# Mutating a minibinder against a NUDIX domain protein

The target is a NUDIX domain-containing protein from the bacterial candidate phyla. Its site combines strands, loops and a short helical stretch, with aromatic and aliphatic side chains lying among charged ones.

Target sequence: MGKLPGIFNVAVEAVIVKNGKVLITQRSFERSHAPGEWEIITGRVDQGETFEEALKREVKEEVNLVVEPLQPFNTFHFFRGPEKAEHLGVSFLCEYVSGEIALNDKEQIAYKWTTPKAALSLIKDISIINSIHKLEEII

Starting minibinder, 87 residues: MNYEEAKELIEGANKEEAIELLKAGLKLRLGGEDEFKIVKSDPETLLQMAFYEIVSFYEMRGELDSPEAKEALELYELYKEKVKANQ

Here is the predicted structure of the unmutated complex.
């Protein structure tokens, strides 16, 4: 068993920037994982997708925005779900292009366009905090 | 709005009073940043959100043992149960 090949899911984190501010959202309290926590949009890359396709799809699904992925700038690692599936992830700087935010309030209960520094006051997740610090180095 | 004012609003709070408390809780963490967009409208959920932010303020400062944090946590749990009962 310990000699079997490992399987990783792939995740992307979409750090959306508009006029120097980043988008953060707050998880609904109805969710089982991290209820009420502030976060940045993250999602799995589906089979057959590129990173850019997954980013655009996740952003459209989660917040109803059109974005342009510009560059990767961070990587991260985590376990998620009942099987503790292993994930490797990539953070991308994404430019806001168009759209008005629309949330499913069973998933997300609030959002804010905020400075990276202010986002650090709301976000508790260490991986996301590291992404924001790295973002500050490139914008 | 401070915590003492928040306790007085617990019973009978309308949507606008609950939003005011939530914004006050977020101000503790942010120091007067841009406006938030909040998509929930029922007062009990908004109070749960408000007390979540107040508890989080103390948690990120390492002050969860303070009397204020303990009271906020009790109110958070109270409204969490009320919201759950309505579903």
């Amino acid at each position: 068993m310990g000699k079997l090949p490992g399987i990783f899911n792939v995740a992307v984190e979409a750090v959306i920037v508009k006029n120097g501010k980043v988008l953060i959202t707050q998880r609904s309290f109805e969710r089982s994982h991290a209820p009420g926590e502030w976060e940045i949009i993250t999602g799995r890359v589906d089979q057959g997708e590129t990173f850019e396709e997954a980013l655009k799809r996740e952003v459209k699904e989660e917040v109803n925005l059109v974005v342009e992925p510009l560059q990767p700038f961070n990587t991260f690692h985590f376990f998620r779900g009942p099987e503790k599936a292993e994930h490797l992830g990539v953070s991308f700087l994404c430019e806001y292009v168009s759209g008005e935010i629309a949330l499913n309030d069973k998933e997300q209960i609030a959002y804010k366009w905020t400075t990276p520094k202010a986002a650090l006051s709301l976000i508790k997740d260490i991986s996301i905090i590291n992404s924001i610090h790295k973002l500050e180095e490139i914008i | 709005m401070n915590y003492e004012e928040a306790k007085e609003l617990i019973e009978g709070a309308n949507k606008e009073e609950a939003i005011e408390l939530l914004k006050a809780g977020l101000k503790l963490r942010l120091g007067g940043e841009d406006e938030f967009k909040i998509v929930k409208s029922d007062p009990e959920t908004l109070l749960q959100m408000a007390f979540y932010e107040i508890v989080s303020f103390y948690e990120m400062r390492g002050e969860l043992d303070s009397p204020e944090a303990k009271e906020a946590l009790e109110l958070y749990e109270l409204y969490k149960e009320k919201v759950k009962a309505n579903q």

All structures and binding effects described here are computed, not measured. Each variant is compared with the template, the best design so far, and all mutations are in the binder.

## E33D

What does shortening an acidic loop residue do?

Result: E33D is predicted to leave binding about the same. Both side chains carry the same charge, and neither steadily touches the target. The template stays.

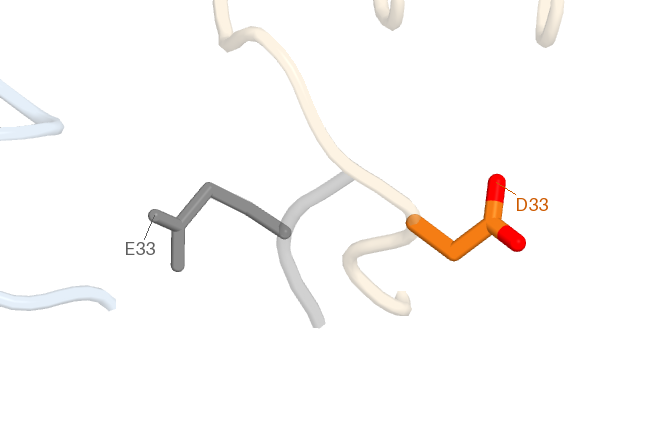
E33D, old binder overlaid on the new pose, with the old side chain gray and the new orange; target residues, otherwise blue, are too distant to appear. Only one of the repeated predictions is pictured each time, with dashes for its possible hydrogen bonds; some don't hold up in repeat predictions, and the text doesn't count them.

## F51Y + K84E

What if helix 3 gains a hydroxyl and a helix 4 charge is reversed?

Result: The pair is predicted to strengthen binding and enters the template. Neither position holds a target contact, and binder L30 stops resting against target K112, so the contacts do not explain the gain.

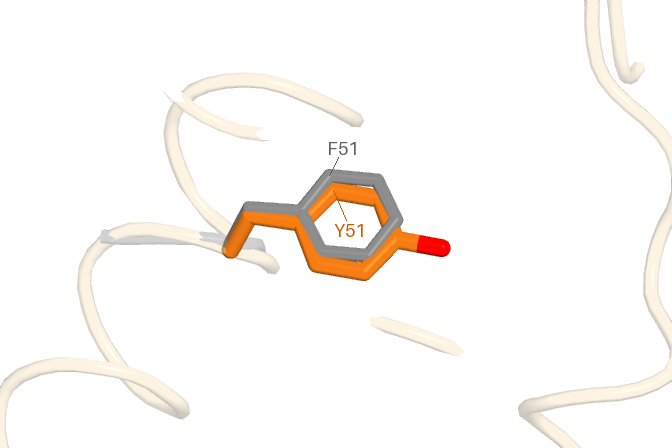
F51Y, with no target residue nearby.

## F36Y + K37A + Q48F

How do two strand mutations fare alongside a new ring in helix 3?

Result: This variant is much less likely to bind, by the model, and has no reliable placement. In the template, binder F36 meets target K112, K37 pairs backbones with and lies against target Y111, and Q48 touches target F29. Any of these may be disturbed.

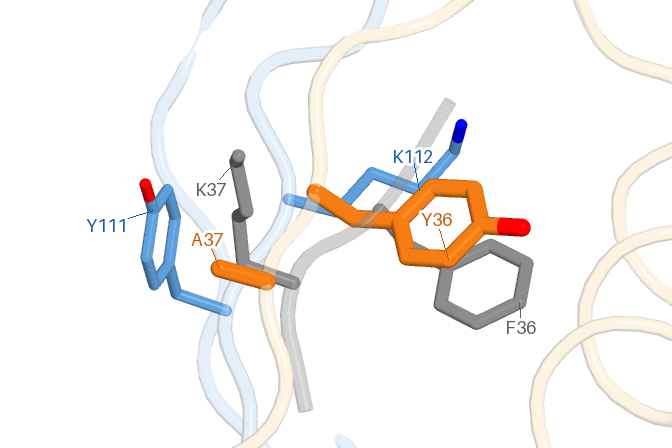
K37A and F36Y beside target Y111 and K112.

## Y79F

Does removing a hydroxyl from helix 4 matter?

Result: Y79F is computed to be roughly neutral and is not kept. Neither ring engages the target.

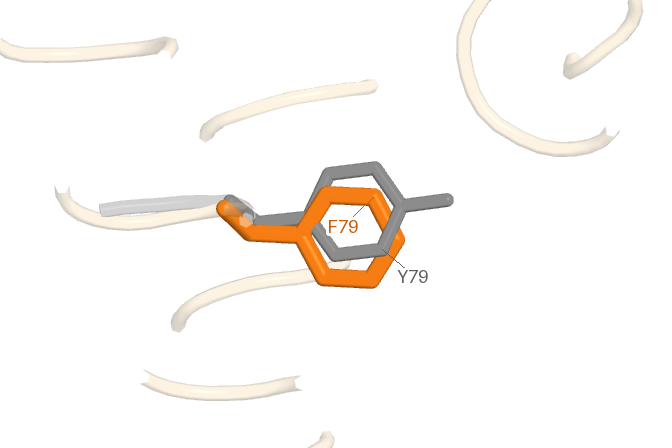
Y79F, with no target residue in range.

## R29Q + V39E

What follows from removing a positive charge and adding a negative one?

Result: The pair is predicted to weaken binding greatly, leaving the binder's position uncertain. Template R29 hydrogen-bonds to the backbone of target S121 and L122, while V39 nestles against target L103, D105 and I109. Glutamate probably suits that greasy, partly acidic patch poorly, but neither mutation is tested alone.

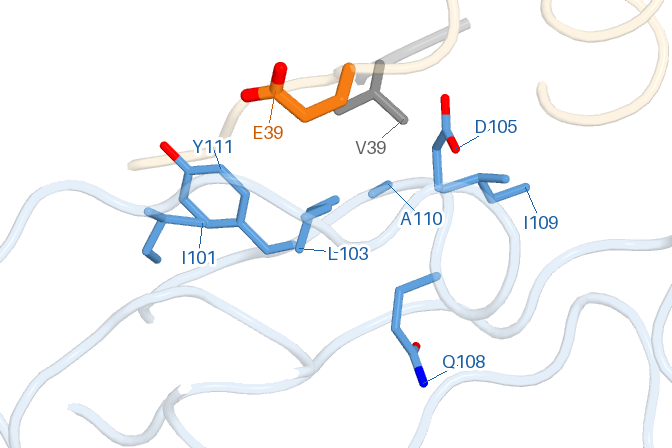
V39E among target I101, L103, D105, Q108, I109, A110 and Y111.

## Y51F

What happens when position 51 returns to phenylalanine?

Result: Y51F is predicted to bind worse, so tyrosine stays. This isolates a contribution from the hydroxyl. With neither ring in lasting contact with the target, it may act within the binder.

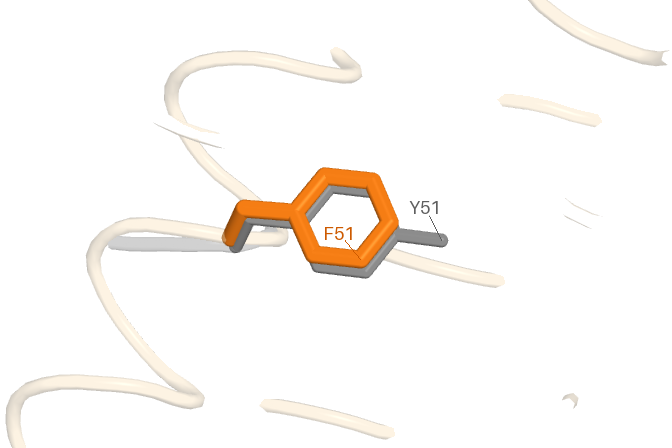
Y51F, with no target residue nearby.

## L30H + E35Q + Y76M

How does the design respond to a polar ring, a neutralized acid and a methionine?

Result: The combination is computed to be strongly unfavorable, despite added contacts. Binder H30 keeps leucine's packing against target A118 and L122, reaches K112, and hydrogen-bonds to T114 and the A118 backbone. However, target K112 loses its hydrogen bond with the binder backbone at 35 and its salt bridge with binder D34. Those losses may outweigh the gains.

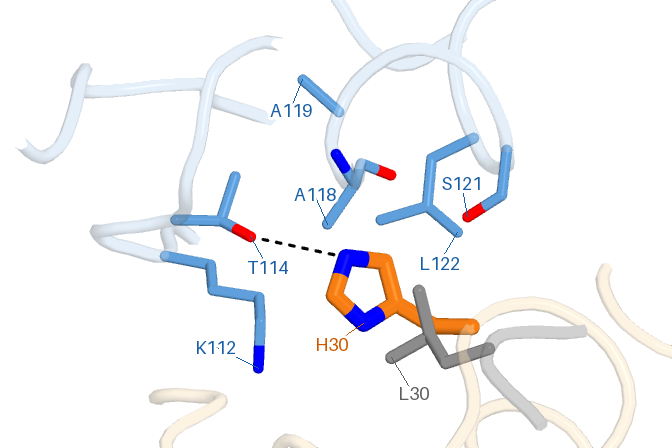
L30H with target K112, T114, A118, A119, S121 and L122.

## E35R

What does reversing this loop charge do?

Result: E35R is predicted to destabilize the complex severely, and no dependable arrangement emerges. The backbone of template E35 hydrogen-bonds to target K112, so arginine plausibly brings positive charge too near the target's lysines.

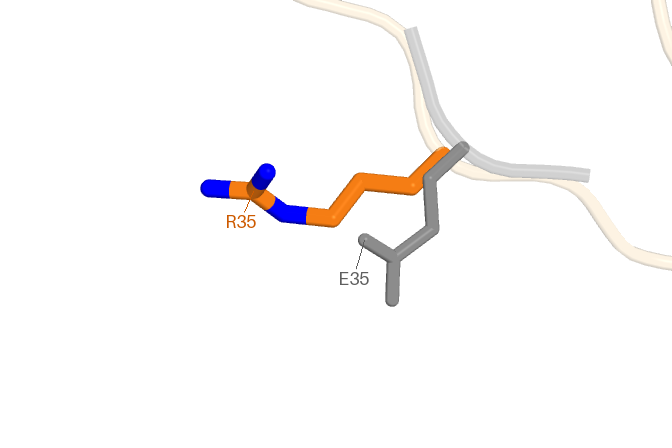
E35R, with no target residue close enough to draw.

## Y76Q

What if an amide replaces a ring in helix 4?

Result: Y76Q is predicted to bind better and becomes the template. Tyrosine only grazes target F29, and glutamine has no persistent partner, which leaves the improvement unexplained.

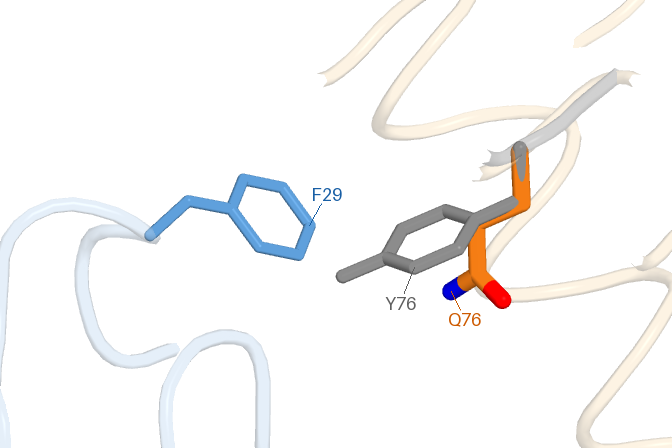
Y76Q near target F29.

## L22I

Does moving a side-chain branch in helix 2 make a difference?

Result: L22I is predicted to weaken binding sharply. Neither residue contacts the target, but the backbone of binder E35 switches its hydrogen bond from target K112 to W113. Isoleucine branches closer to the backbone and may disturb the binder's own packing.

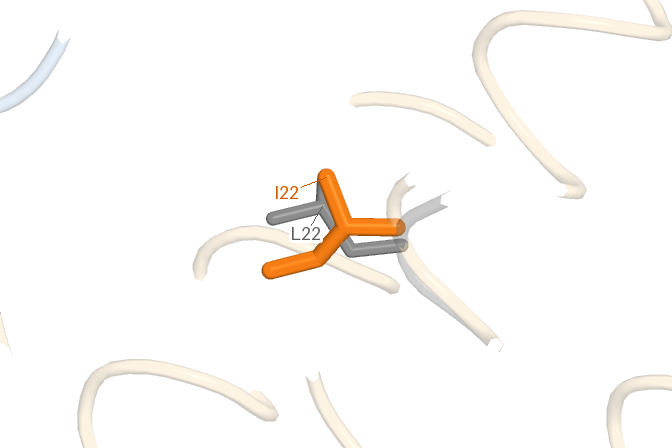
L22I, with no target residue in range.

## E33D + Q76Y + Y79F

What comes of restoring Y76 together with two conservative mutations?

Result: This variant is far less likely to bind, by the model. Binder Y76 again brushes target F29, while positions 33 and 79 stay off the interface. Undoing Y76Q may contribute, but the contacts cannot account for so large a drop.

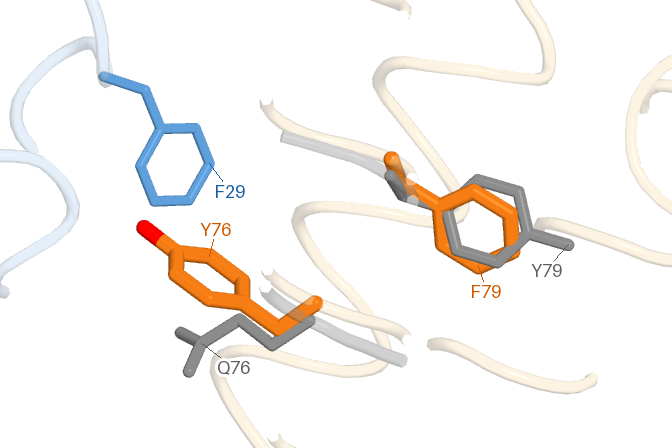
Q76Y and Y79F, with target F29.

## E44K + E63K + Y79F

How do two acid-to-lysine swaps combine with Y79F?

Result: The set is computed to be highly unfavorable. None of these positions steadily meets the target, yet binder K40 loses its salt bridge to target D105. The added positive charge may act indirectly.

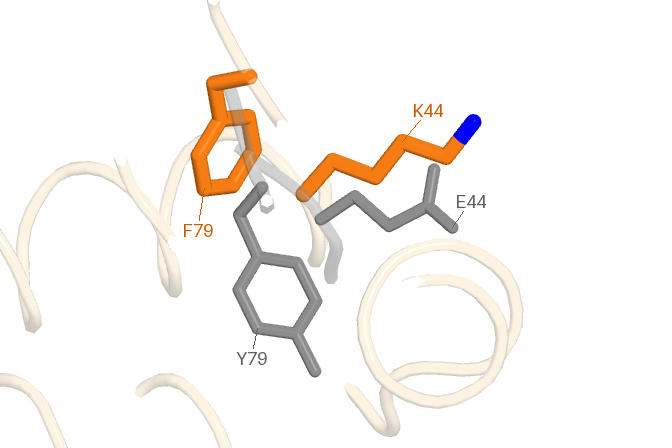
E44K and Y79F, with no target residue nearby.

## E44K + Q76Y + Y79F

What if E44K and Y79F accompany tyrosine at 76?

Result: The trio is predicted to stabilize the complex and becomes the template. The mutated residues make no lasting target contacts, but others change. Binder D34 gains a salt bridge to target K21 and a hydrogen bond to T114, and the binder's L30 backbone bonds to target K112. Binder R29 lets go of target S121 and L122. Each mutation also appears in a rejected variant, so their effects seem to depend on context.

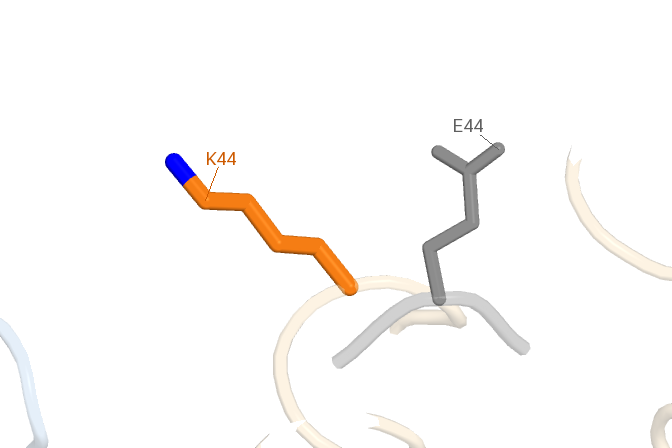
E44K, with no target residue in range.

## V39I + K40E + E59R

How does a larger hydrophobic residue fare with two charge reversals?

Result: This variant is predicted to bind worse. Binder I39 keeps valine's contacts and adds packing against target I109, while R59 loses glutamate's faint touch on target K124. Binder E40 gives up lysine's salt bridge to target E30 and sits near target D105, making repulsion a plausible cause.

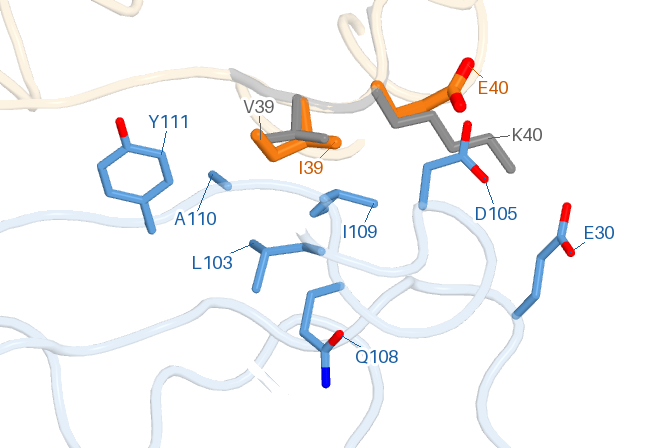
V39I and K40E with target E30, L103, D105, Q108, I109, A110 and Y111.

## M49I + F79I

What do isoleucines do in helices 3 and 4?

Result: Predicted binding is essentially unchanged, and the template stays. Binder I49 touches target F29 as well as I109, position 79 remains off the interface, and binder E53 gains hydrogen bonds to target Q26 and W38. Extra contacts need not improve a design.

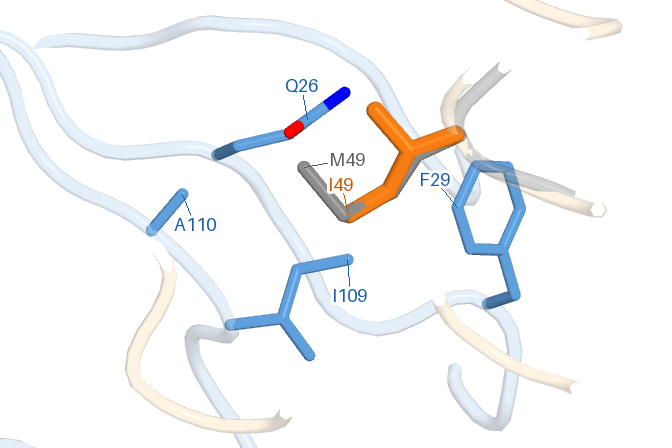
M49I beside target Q26, F29, I109 and A110.

## F36Q

What happens when the strand's phenylalanine becomes glutamine?

Result: F36Q is predicted to destabilize the complex greatly. The ring lies against target W38 and K112, whereas glutamine holds neither, and the binder shifts. A broad nonpolar face against tryptophan and the lysine's carbon chain probably anchors the strand.

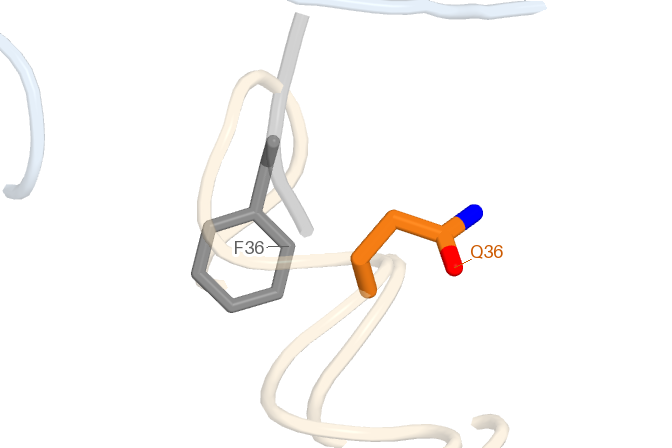
F36Q, old binder overlaid on the new pose, with no target residue nearby.

## D34V + S56H

What is the effect of a nonpolar loop residue plus histidine in helix 3?

Result: The pair is predicted to bind much worse. Binder V34 still touches target K112 and T114 but loses aspartate's salt bridges to K21 and K112 and its hydrogen bond to T114. Binder E35 also loses its bridge to target K18. Binder H56 trades serine's bond to target K124 for bonds to the S121 and L122 backbone. Lost charge pairing is a likely cause, though it is not isolated.

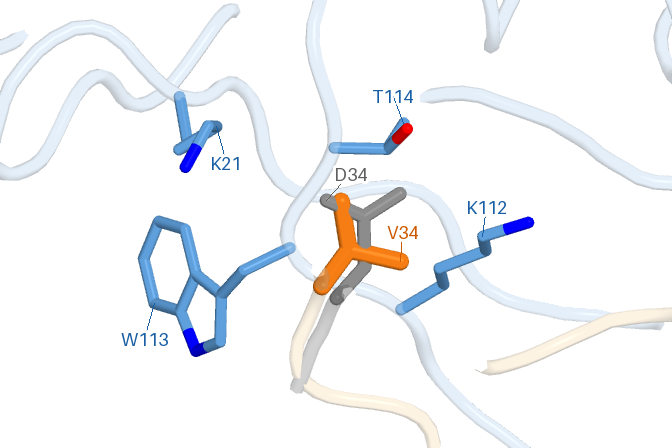
D34V with target K21, K112, W113 and T114.

## The final design

The best design is the template formed by E44K + Q76Y + Y79F. It differs from the start by E44K + F51Y + Y79F + K84E and is predicted to bind far better, with a confidently modelled interface.

Final sequence: MNYEEAKELIEGANKEEAIELLKAGLKLRLGGEDEFKIVKSDPKTLLQMAYYEIVSFYEMRGELDSPEAKEALELYELFKEKVEANQ

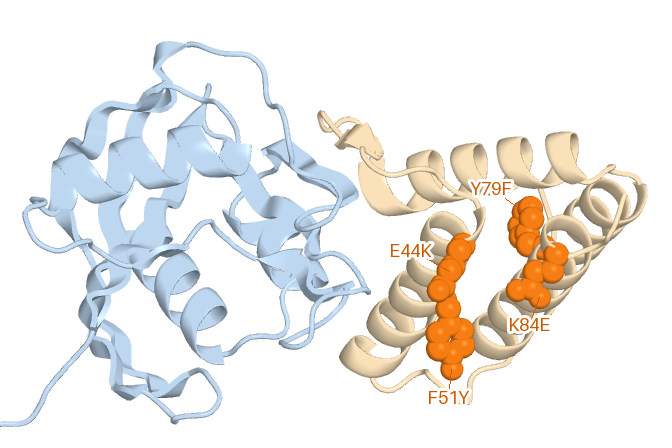
The final complex, target pale blue and binder pale orange, with side chains that differ from the start as orange spheres.

## What does this target want from a binder?

The predictions favor a binder segment, residues 35 to 40, that pairs backbones with target W113, Y111 and I109. Single mutations support phenylalanine over glutamine at 36 and glutamate over arginine at 35. Combined mutations suggest an acid at 34 facing the target's lysines, a hydrophobic residue at 39 against target L103, and lysine at 40 near target E30 and D105.

Binder helix 3 supplies most of the remaining surface. Its Q48 and Y52 cover target F29, T45 and M49 meet target I109, S56 hydrogen-bonds to target K124, and M60 rests on target S121.

The predictions disfavor reversing or removing the interface loop charges. Away from the target, they prefer leucine to isoleucine at 22 and tyrosine to phenylalanine at 51. None of the retained mutations steadily touches the target, so the predictions favor preserving the contact residues while varying the scaffold behind them.